The surface covered by the binder was a mostly greasy patch on a small helical protein, where isoleucine and phenylalanine side chains lay beside a loop rich in acidic residues. The target was a carrier domain-containing protein from Lactobacillales; carrier domains hold the growing chain during the synthesis of fatty acids and related products. The binder was a nanobody, a single antibody domain that usually grips its target with three variable loops, CDR1 to CDR3. Structures and outcomes alike were computed, not measured: the effect of each substitution was read from how a structure prediction model rated the interface.

Target sequence: MNIEKLLSGLVEEKVINDIIGNIEQFEYVPIKNLGVDSLALMELVLRIEEQAGIEIDFDEFEVDSVSTLNKISHFFNQSEELK
Starting binder, the first reference: QVQLVESGGGLVQAGGSLRLSCAASGRTDSIDIVGWFRQAPGKEREIVGAINFSLAVRYYADSVRGRVTISRDYAQNTVYLQMNSLKPEDTAVYYCAAGPPVGVFGMMVEEKYDYWGQGTQVTVSS

The two are predicted to dock like this:
């Protein structure tokens, strides 16, 4: 997951820099509280689709699956390190 | 226990189409991903594509993107691989595989699939 590419232009640059430097502090914060409104969320979902090389079924997709950075990380990659 | 049975393979001319089926039976409630893999003679097995039910996503390998579609028939516990514009390079044994909930990248990893079918031969003649 490339956080900067996902959030660039959707969240202020200084907020992105704070997130990258302090992931554990921000990973459970709802992304709407980081500045991602409804229009930005639609763009974020399209960026996730592109970055992962996948096709999202928007009729079945639940946006809560990507409502925090922790959930986005699990969406891309569920590993043992995410205990 | 989950059992997977592939069908729909066969001989087809280049440019043709085939639809492969993967029928699941047994304790399928824990299955969240179904992947299609193929192995050509003398090559390593490779992913063709996958569907992740809970995340509502599909994946297709670059070598087949635009030519294949994965779909699900929930009522019959069956996943399909529709292959169009077939090429001799698509000749392989095709396997379906099933696994537990994983992330997007996990469904691309062969080792995340716990159950495997026996395979069905697809042969594309020039």
């Amino acid at each position: 997951m490339n956080i900067e590419k996902l959030l660039s232009g959707l969240v202020e640059e200084k907020v992105i820099n704070d997130i990258i430097g302090n992931i554990e502090q921000f990973e459970y914060v709802p992304i709407k509280n980081l500045g991602v409104d409804s229009l930005a969320l639609m763009e974020l979902v399209l960026r996730i689709e592109e970055q992962a090389g996948i096709e999202i079924d928007f009729d079945e997709f639940e946006v809560d699956s990507v409502s925090t950075l922790n959930k986005i990380s699990h969406f891309f990659n569920q590993s043992e390190e995410l205990k | 226990q989950v059992q997977l049975v592939e069908s729909g393979g066969g001989l087809v001319q280049a440019g043709g189409s085939l639809r492969l089926s993967c029928a699941a039976s047994g304790r399928t409630d824990s299955i969240d991903i179904v992947g299609w893999f193929r192995q050509a003679p003398g090559k390593e097995r490779e992913i063709v594509g996958a569907i992740n039910f809970s995340l509502a996503v599909r994946y297709y390998a670059d070598s087949v993107r635009g030519r294949v579609t994965i779909s699900r028939d929930y009522a019959q516990n069956t996943v399909y691989l529709q292959m169009n514009s077939l090429k001799p390079e698509d000749t392989a044994v095709y396997y379906c595989a099933a696994g537990p909930p994983v992330g997007v990248f996990g469904m691309m990893v062969e080792e995340k699939y716990d159950y495997w079918g026996q395979g069905t031969q697809v042969t594309v003649s020039s």

Residues were numbered sequentially along each chain, not by an antibody scheme.

In the starting model, CDR2 and CDR3 of the binder did most of the work. In CDR2, Leu55 packed against the target's Phe75, and Val57 sat among Ile54, Ile56 and Phe75. Ala56 rested on Glu60 and Phe61 and shared a backbone hydrogen bond with Asp57. Arg58 formed a salt bridge with Asp57 and a backbone hydrogen bond with Glu55, while Tyr60, in the framework, packed on Glu55. In CDR3, Val104 packed on Ile54, Phe75 and Phe76, and Phe105 packed on Phe76. Both CDR3 residues also made backbone hydrogen bonds to this stretch of the target.

## Leucine 55 to threonine

Per the run, leucine 55 to threonine appeared to compromise predicted binding severely, and the reference stayed as it was. Leu55 had packed on the target's Phe75 from CDR2. With threonine there, the model no longer settled on a trustworthy placement, so no new contacts could be read. Threonine is smaller and more polar than leucine, and probably offered Phe75 too little greasy surface.

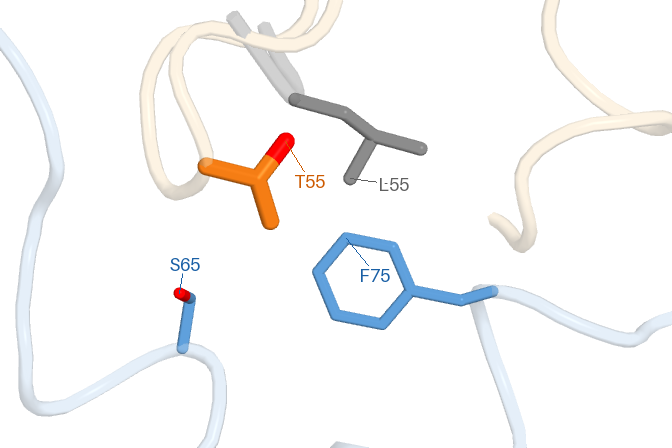
Close-up of leucine 55 to threonine, with the old side chain in gray, the new one in orange and the target's Ser65 and Phe75 in blue. Each close-up shows one of several predicted models, with close polar atoms joined by dashes; only those that persist from model to model count as bonds in the text.

## Leucine 55 to valine, valine 57 to lysine

Our calculations indicated that leucine 55 to valine together with valine 57 to lysine strongly disfavored complex formation with the target. The reference was kept. Both CDR2 residues had packed on Phe75, and Val57 had also touched Ile54 and Ile56. The new model gave no dependable interface. A charged lysine was probably a poor replacement for a side chain set among greasy neighbors, though the pair was not separated and the shorter valine may have contributed.

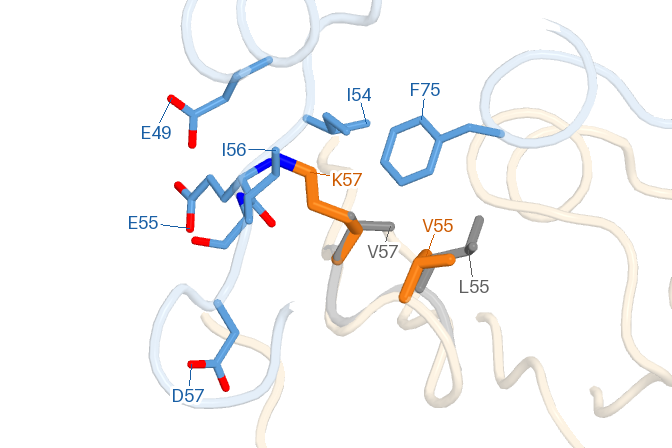
Close-up of valine 57 to lysine and leucine 55 to valine, laid onto the earlier design's pose, with the target's Glu49, Ile54, Glu55, Ile56, Asp57 and Phe75.

## Glycine 103 to asparagine, methionine 107 to phenylalanine

The binder was next changed by glycine 103 to asparagine and methionine 107 to phenylalanine, both in CDR3. What followed for predicted binding was a large impairment, and neither change was carried forward. Gly103 had lain lightly against a run of target residues from His74 to Gln78, and Met107 had only brushed Ile54. The variant's position on the target was too uncertain to interpret. Asparagine is much bulkier than glycine and may have crowded that close approach, but the phenylalanine could equally have been at fault.

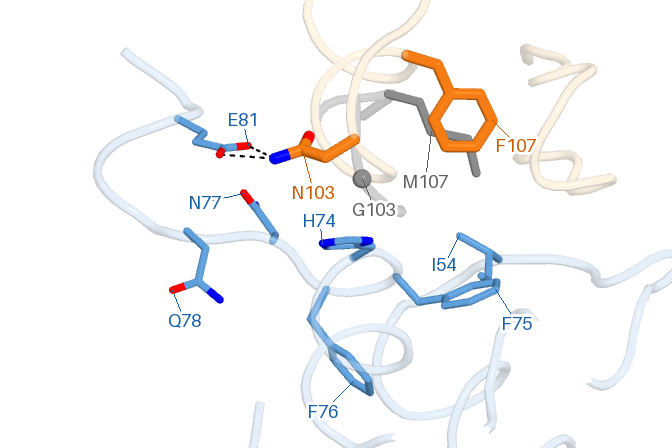
Close-up of glycine 103 to asparagine and methionine 107 to phenylalanine, with the target's Ile54, His74, Phe75, Phe76, Asn77, Gln78 and Glu81.

## Leucine 55 to isoleucine, glycine 103 to alanine

Benchmarked against the reference, the variant with leucine 55 to isoleucine and glycine 103 to alanine ranked far lower for predicted binding. The reference was unchanged. Leu55 had packed on Phe75, while Gly103 had skimmed the His74 to Gln78 stretch. Again the model lost its hold on where the binder sat. Both substitutions were mild, so plain chemistry offered no firm reason for so large a drop, nor could the blame be assigned to one of them.

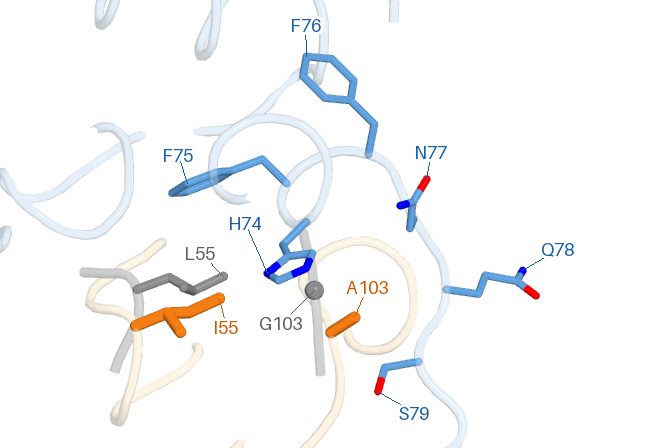
Close-up of glycine 103 to alanine and leucine 55 to isoleucine, with the target's His74, Phe75, Phe76, Asn77, Gln78 and Ser79.

## Phenylalanine 105 to tyrosine, lysine 112 to glutamine

It was binding to the target that was assessed for the variant with phenylalanine 105 to tyrosine and lysine 112 to glutamine; it was predicted to bind more strongly than the reference. Both substitutions were carried forward. Phe105, in CDR3, had packed on Phe76 and made a backbone hydrogen bond with it. Tyr105 kept both interactions and also packed on Ala52. Tyrosine retains the aromatic ring and adds a polar hydroxyl, which plausibly suited this mixed surface. Residue 112 had no steady target contact before or after, yet its share in the gain was not tested.

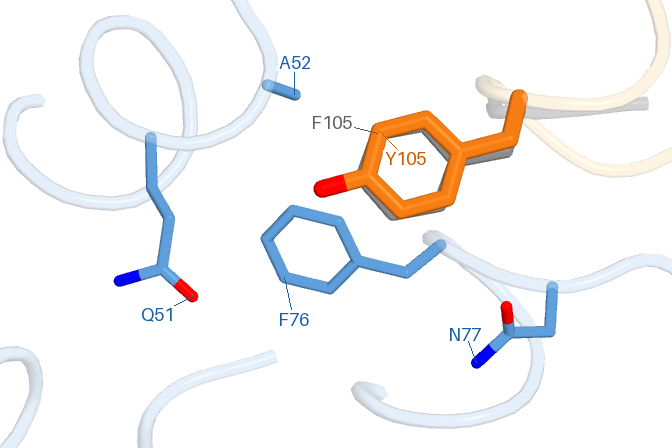
Close-up of phenylalanine 105 to tyrosine, with the target's Gln51, Ala52, Phe76 and Asn77.

## Valine 57 to leucine, tyrosine 59 to glycine, glycine 103 to isoleucine

With valine 57 to leucine, tyrosine 59 to glycine and glycine 103 to isoleucine, predicted binding deteriorated sharply versus the reference, which remained in place. Val57 had packed on Ile54, Ile56 and Phe75; Tyr59 had grazed Gly53 and Ile54; Gly103 had lain close to the His74 to Gln78 stretch. None of these contacts could be followed, because the new complex was not modelled with confidence. Two side chains had grown and one had shrunk to nothing, so the fit was probably disturbed, but the three effects could not be told apart.

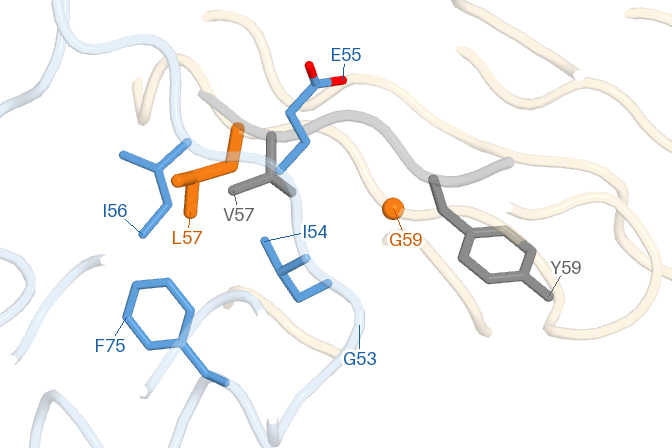
Close-up of valine 57 to leucine and tyrosine 59 to glycine, with the target's Gly53, Ile54, Glu55, Ile56 and Phe75.

## Alanine 56 to asparagine, valine 104 to leucine, tyrosine 105 to leucine

Per the run, alanine 56 to asparagine, valine 104 to leucine and tyrosine 105 to leucine together appeared to compromise predicted binding heavily. The reference stood. Ala56 had rested on Glu60 and Phe61, Val104 on Ile54 and Phe75, and Tyr105 on Ala52 and Phe76; all three also made backbone hydrogen bonds with the target. No reliable arrangement emerged for the replacements. Leucine lacks tyrosine's ring and hydroxyl, which may have mattered at position 105, but any of the three could have caused the loss.

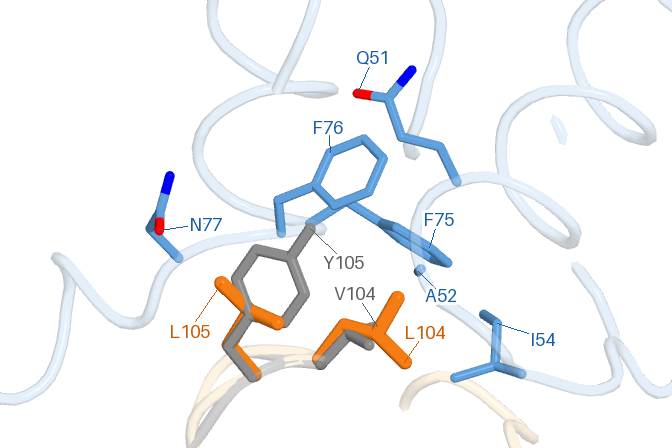
Close-up of valine 104 to leucine and tyrosine 105 to leucine, laid onto the earlier design's pose, with the target's Gln51, Ala52, Ile54, Phe75, Phe76 and Asn77.

## Alanine 56 to glycine

Our calculations indicated that alanine 56 to glycine, made alone, strongly disfavored complex formation with the target. It was not kept. Ala56 had packed on Glu60 and Phe61 while its backbone hydrogen-bonded with Asp57. The model could not place the glycine variant securely. Glycine has no side chain to pack and makes a loop more flexible, either of which could have weakened this part of CDR2.

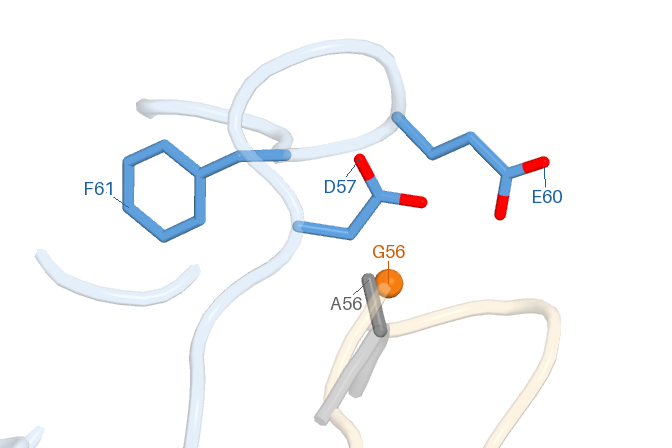
Close-up of alanine 56 to glycine, with the target's Asp57, Glu60 and Phe61.

## Glycine 103 to isoleucine

The binder was changed by glycine 103 to isoleucine alone. What followed for predicted binding was a large impairment, and the reference held. This time the model did show the new contacts. Ile103 packed on His74 and Leu82, and the whole pose shifted. Val104 exchanged its backbone hydrogen bonds with Phe75 and Phe76 for one with His74, Val57 lost Ile56, and Tyr105 gained packing on Asn77. The bulk of isoleucine probably could not be fitted where glycine had been without moving its neighbors.

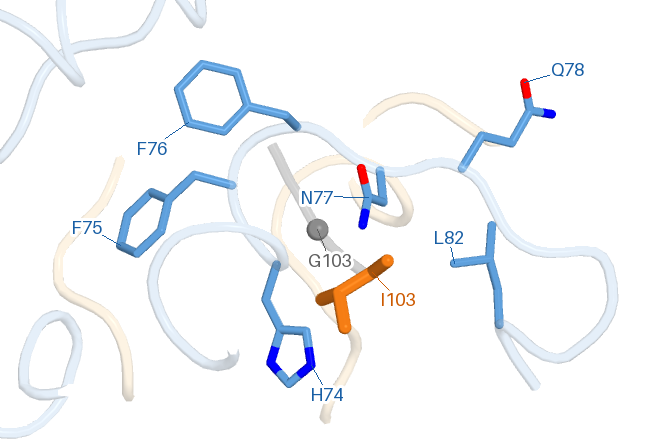
Close-up of glycine 103 to isoleucine, with the target's His74, Phe75, Phe76, Asn77, Gln78 and Leu82.

## Valine 57 to alanine

Benchmarked against the reference, the valine 57 to alanine variant ranked higher for predicted binding and became the new reference. Val57 had packed on Ile54, Ile56 and Phe75, whereas Ala57 made only slight contact with Ile54, Glu55 and Ile56. Contacts appeared elsewhere: Val104 now packed on Phe76, and the side chain of Tyr105 hydrogen-bonded to the backbone of Gln51. The smaller side chain may have let CDR3 settle more favorably, outweighing the packing lost at position 57 itself.

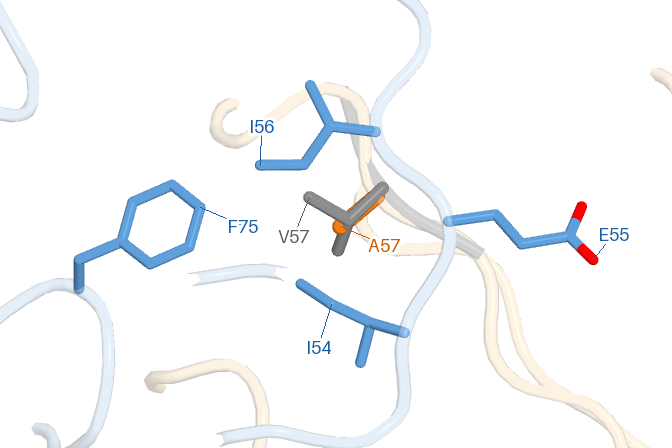
Close-up of valine 57 to alanine, with the target's Ile54, Glu55, Ile56 and Phe75.

## Leucine 55 to phenylalanine, valine 102 to threonine

It was binding to the target that was assessed for the variant with leucine 55 to phenylalanine and valine 102 to threonine; it was predicted to bind far less strongly than the reference, which was retained. Phe55 kept the packing on Phe75 and added Ser65. In CDR3, Val102 had packed on Gln78, but Thr102 scarcely reached it. Threonine is more polar than valine, which may explain that weaker contact. The size of the drop was not accounted for by these changes, and the two substitutions were not separated.

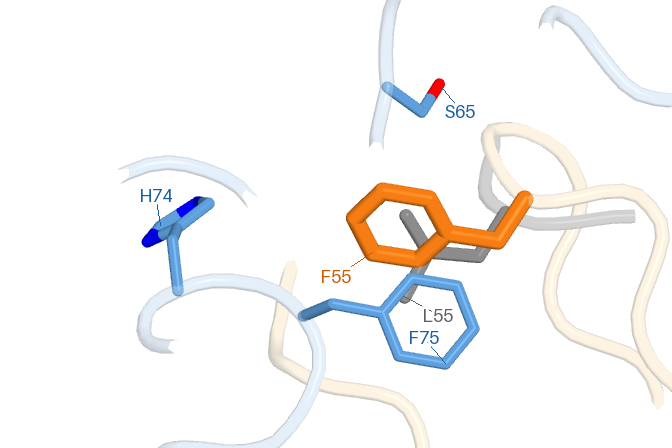
Close-up of leucine 55 to phenylalanine, with the target's Ser65, His74 and Phe75.

## Tyrosine 59 to leucine, valine 104 to isoleucine

With tyrosine 59 to leucine and valine 104 to isoleucine, predicted binding deteriorated markedly versus the reference, and neither was adopted. Residue 59 touched Gly53 and Ile54 only lightly, both before and after. Ile104 still packed on Ile54 and Phe75, but lost Phe76 and the backbone hydrogen bonds to both phenylalanines. The pose shifted, and Tyr105 lost its hydrogen bonds with Gln51 and Phe76 and its packing on Ala52. Isoleucine's extra bulk may have pushed CDR3 out of register, although the change at 59 could not be excluded.

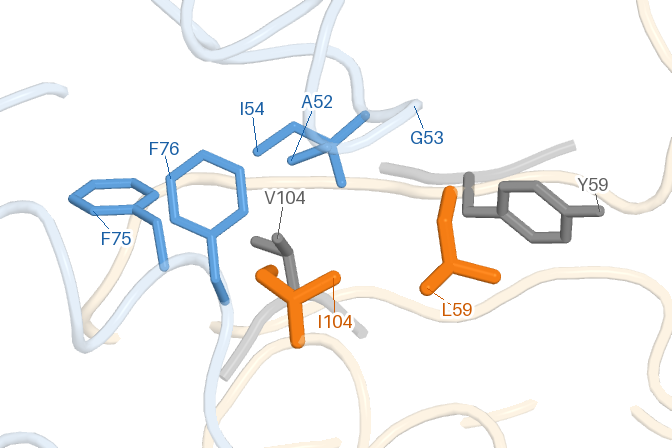
Close-up of valine 104 to isoleucine and tyrosine 59 to leucine, with the target's Ala52, Gly53, Ile54, Phe75 and Phe76.

## Arginine 58 to glutamine

Per the run, arginine 58 to glutamine appeared to compromise predicted binding, and the reference was left alone. Arg58 had paired with the target's Asp57 in a salt bridge and made a backbone hydrogen bond with Glu55. Gln58 kept the backbone bond but not the salt bridge. Glutamine is uncharged, so the loss of attraction to the acidic Asp57 was the likely reason.

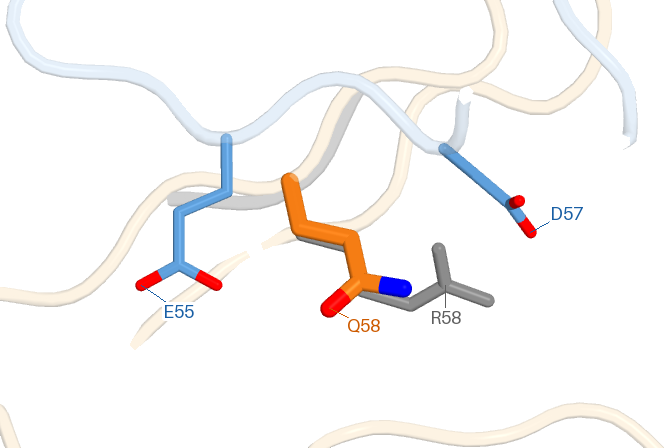
Close-up of arginine 58 to glutamine, with the target's Glu55 and Asp57.

## Valine 102 to serine

Our calculations indicated that valine 102 to serine disfavored complex formation with the target. The reference kept its valine. Val102 had packed on Gln78 from CDR3; Ser102 made only a glancing contact with Asn77. Serine is smaller and more polar, and probably gave up useful nonpolar surface.

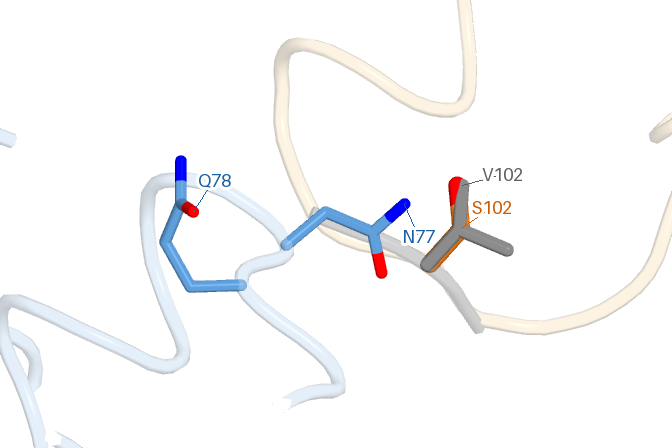
Close-up of valine 102 to serine, with the target's Asn77 and Gln78.

## Leucine 55 to tyrosine, alanine 56 to aspartate, tyrosine 59 to aspartate

The binder was changed by leucine 55 to tyrosine, alanine 56 to aspartate and tyrosine 59 to aspartate. What followed for predicted binding was a large impairment, so the reference remained. The earlier packing of Leu55 on Phe75 and of Ala56 on Glu60 and Phe61 could not be traced in the new model, whose interface was left unresolved. Two negative charges had been added opposite an acidic loop, and repulsion was a plausible cause. The tyrosine could not be judged in this company.

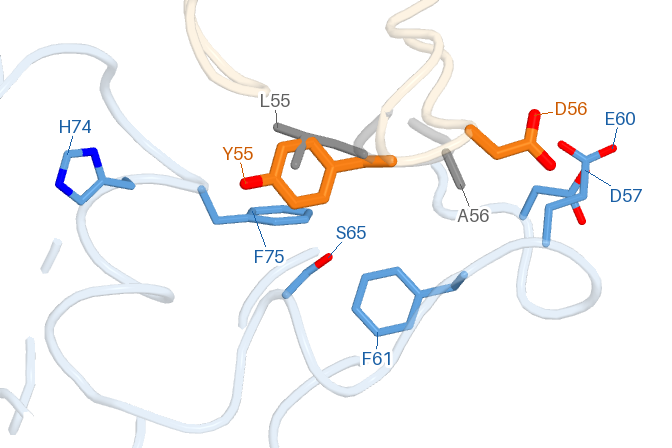
Close-up of alanine 56 to aspartate and leucine 55 to tyrosine, laid onto the earlier design's pose, with the target's Asp57, Glu60, Phe61, Ser65, His74 and Phe75.

## Valine 34 to methionine, leucine 55 to tyrosine, proline 100 to glycine

Benchmarked against the reference, the variant with valine 34 to methionine, leucine 55 to tyrosine and proline 100 to glycine ranked higher for predicted binding. All three were carried forward. Tyr55 packed on Phe75, as Leu55 had, and on Ser65 as well. Residues 34, in CDR1, and 100, in CDR3, had no steady target contact before or after. Some packing was lost, from Ala56 to Phe61 and from Val104 to Phe76. A larger aromatic side chain with a polar hydroxyl may have suited the ground between Phe75 and Ser65, but the gain belonged to the trio.

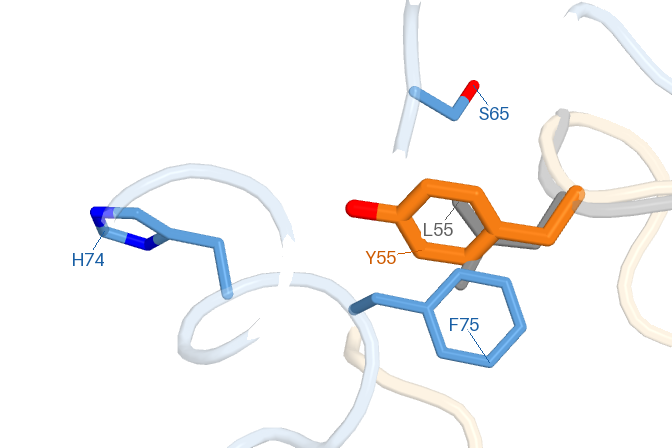
Close-up of leucine 55 to tyrosine, with the target's Ser65, His74 and Phe75.

## Tyrosine 55 to phenylalanine, glycine 106 to asparagine

It was binding to the target that was assessed for the variant with tyrosine 55 to phenylalanine and glycine 106 to asparagine; it was predicted to bind less strongly than the reference, which kept Tyr55 and Gly106. Phe55 still packed on Ser65 and Phe75, and residue 106 merely brushed Asn77 in both models. Ala56 even regained Phe61, and Val104 regained Phe76. The contacts therefore did not explain the decline. Loss of the tyrosine hydroxyl was one possibility, and the asparagine another.

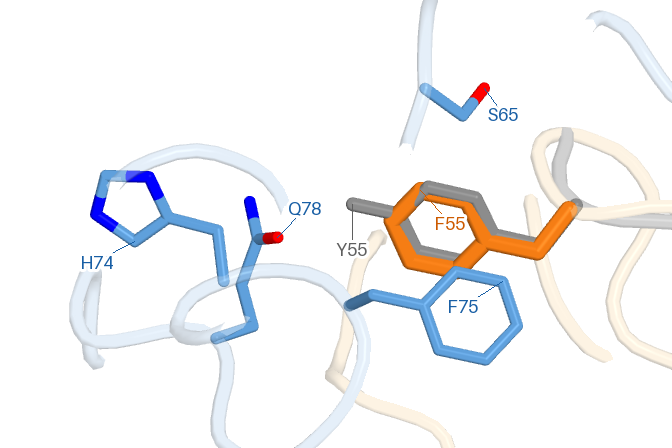
Close-up of tyrosine 55 to phenylalanine, with the target's Ser65, His74, Phe75 and Gln78.

## The final reference

The best design overall was the one reached with Met34, Tyr55 and Gly100, which also carried Ala57, Tyr105 and Gln112 from earlier variants. It was predicted to bind far better than the starting binder, and its interface was modelled with confidence.

Final binder: QVQLVESGGGLVQAGGSLRLSCAASGRTDSIDIMGWFRQAPGKEREIVGAINFSYAARYYADSVRGRVTISRDYAQNTVYLQMNSLKPEDTAVYYCAAGGPVGVYGMMVEEQYDYWGQGTQVTVSS

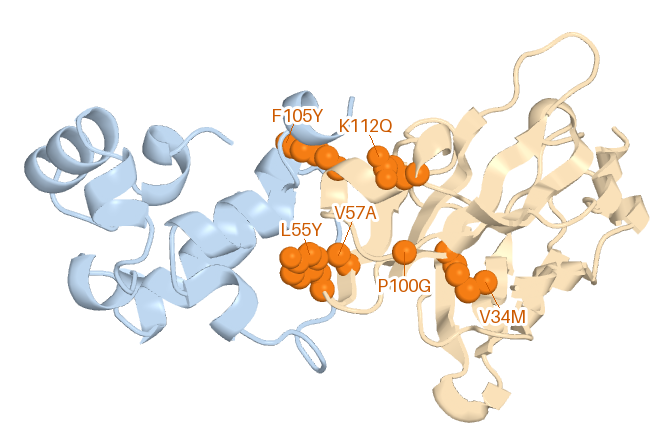
The whole final complex, with the target in pale blue, the binder in pale orange and the side chains that differ from the start as orange spheres.

## What this target wants from a binder

The predictions favored a binder that laid CDR2 and CDR3 over the greasy patch around Ile54, Phe75 and Phe76 and met the acidic loop with a positive charge.

At position 55, they favored a large side chain able to pack on Phe75. Threonine alone did badly, and tyrosine appeared in the best design, though its benefit was never isolated. At 56, alanine was favored: glycine alone failed, and asparagine and aspartate failed in company. At 57, small alanine outdid valine, while lysine and leucine appeared only in failing combinations. At 58, arginine was worth keeping for its salt bridge with Asp57.

In CDR3, valine was favored over serine at 102, and glycine at 103, where isoleucine alone was costly. Val104 was best left in place, since leucine and isoleucine both came with large losses, though never alone. At 105, tyrosine was favored for combining ring packing with a hydrogen bond to Gln51, with the caveat that it arrived alongside the change at 112.

The predictions advised against bulk at 103, loss of charge at 58 and, more tentatively, added negative charge facing the acidic loop. They also showed that counting contacts at one residue was not enough: alanine 57 touched less than valine had, yet the complex as a whole was predicted to be better.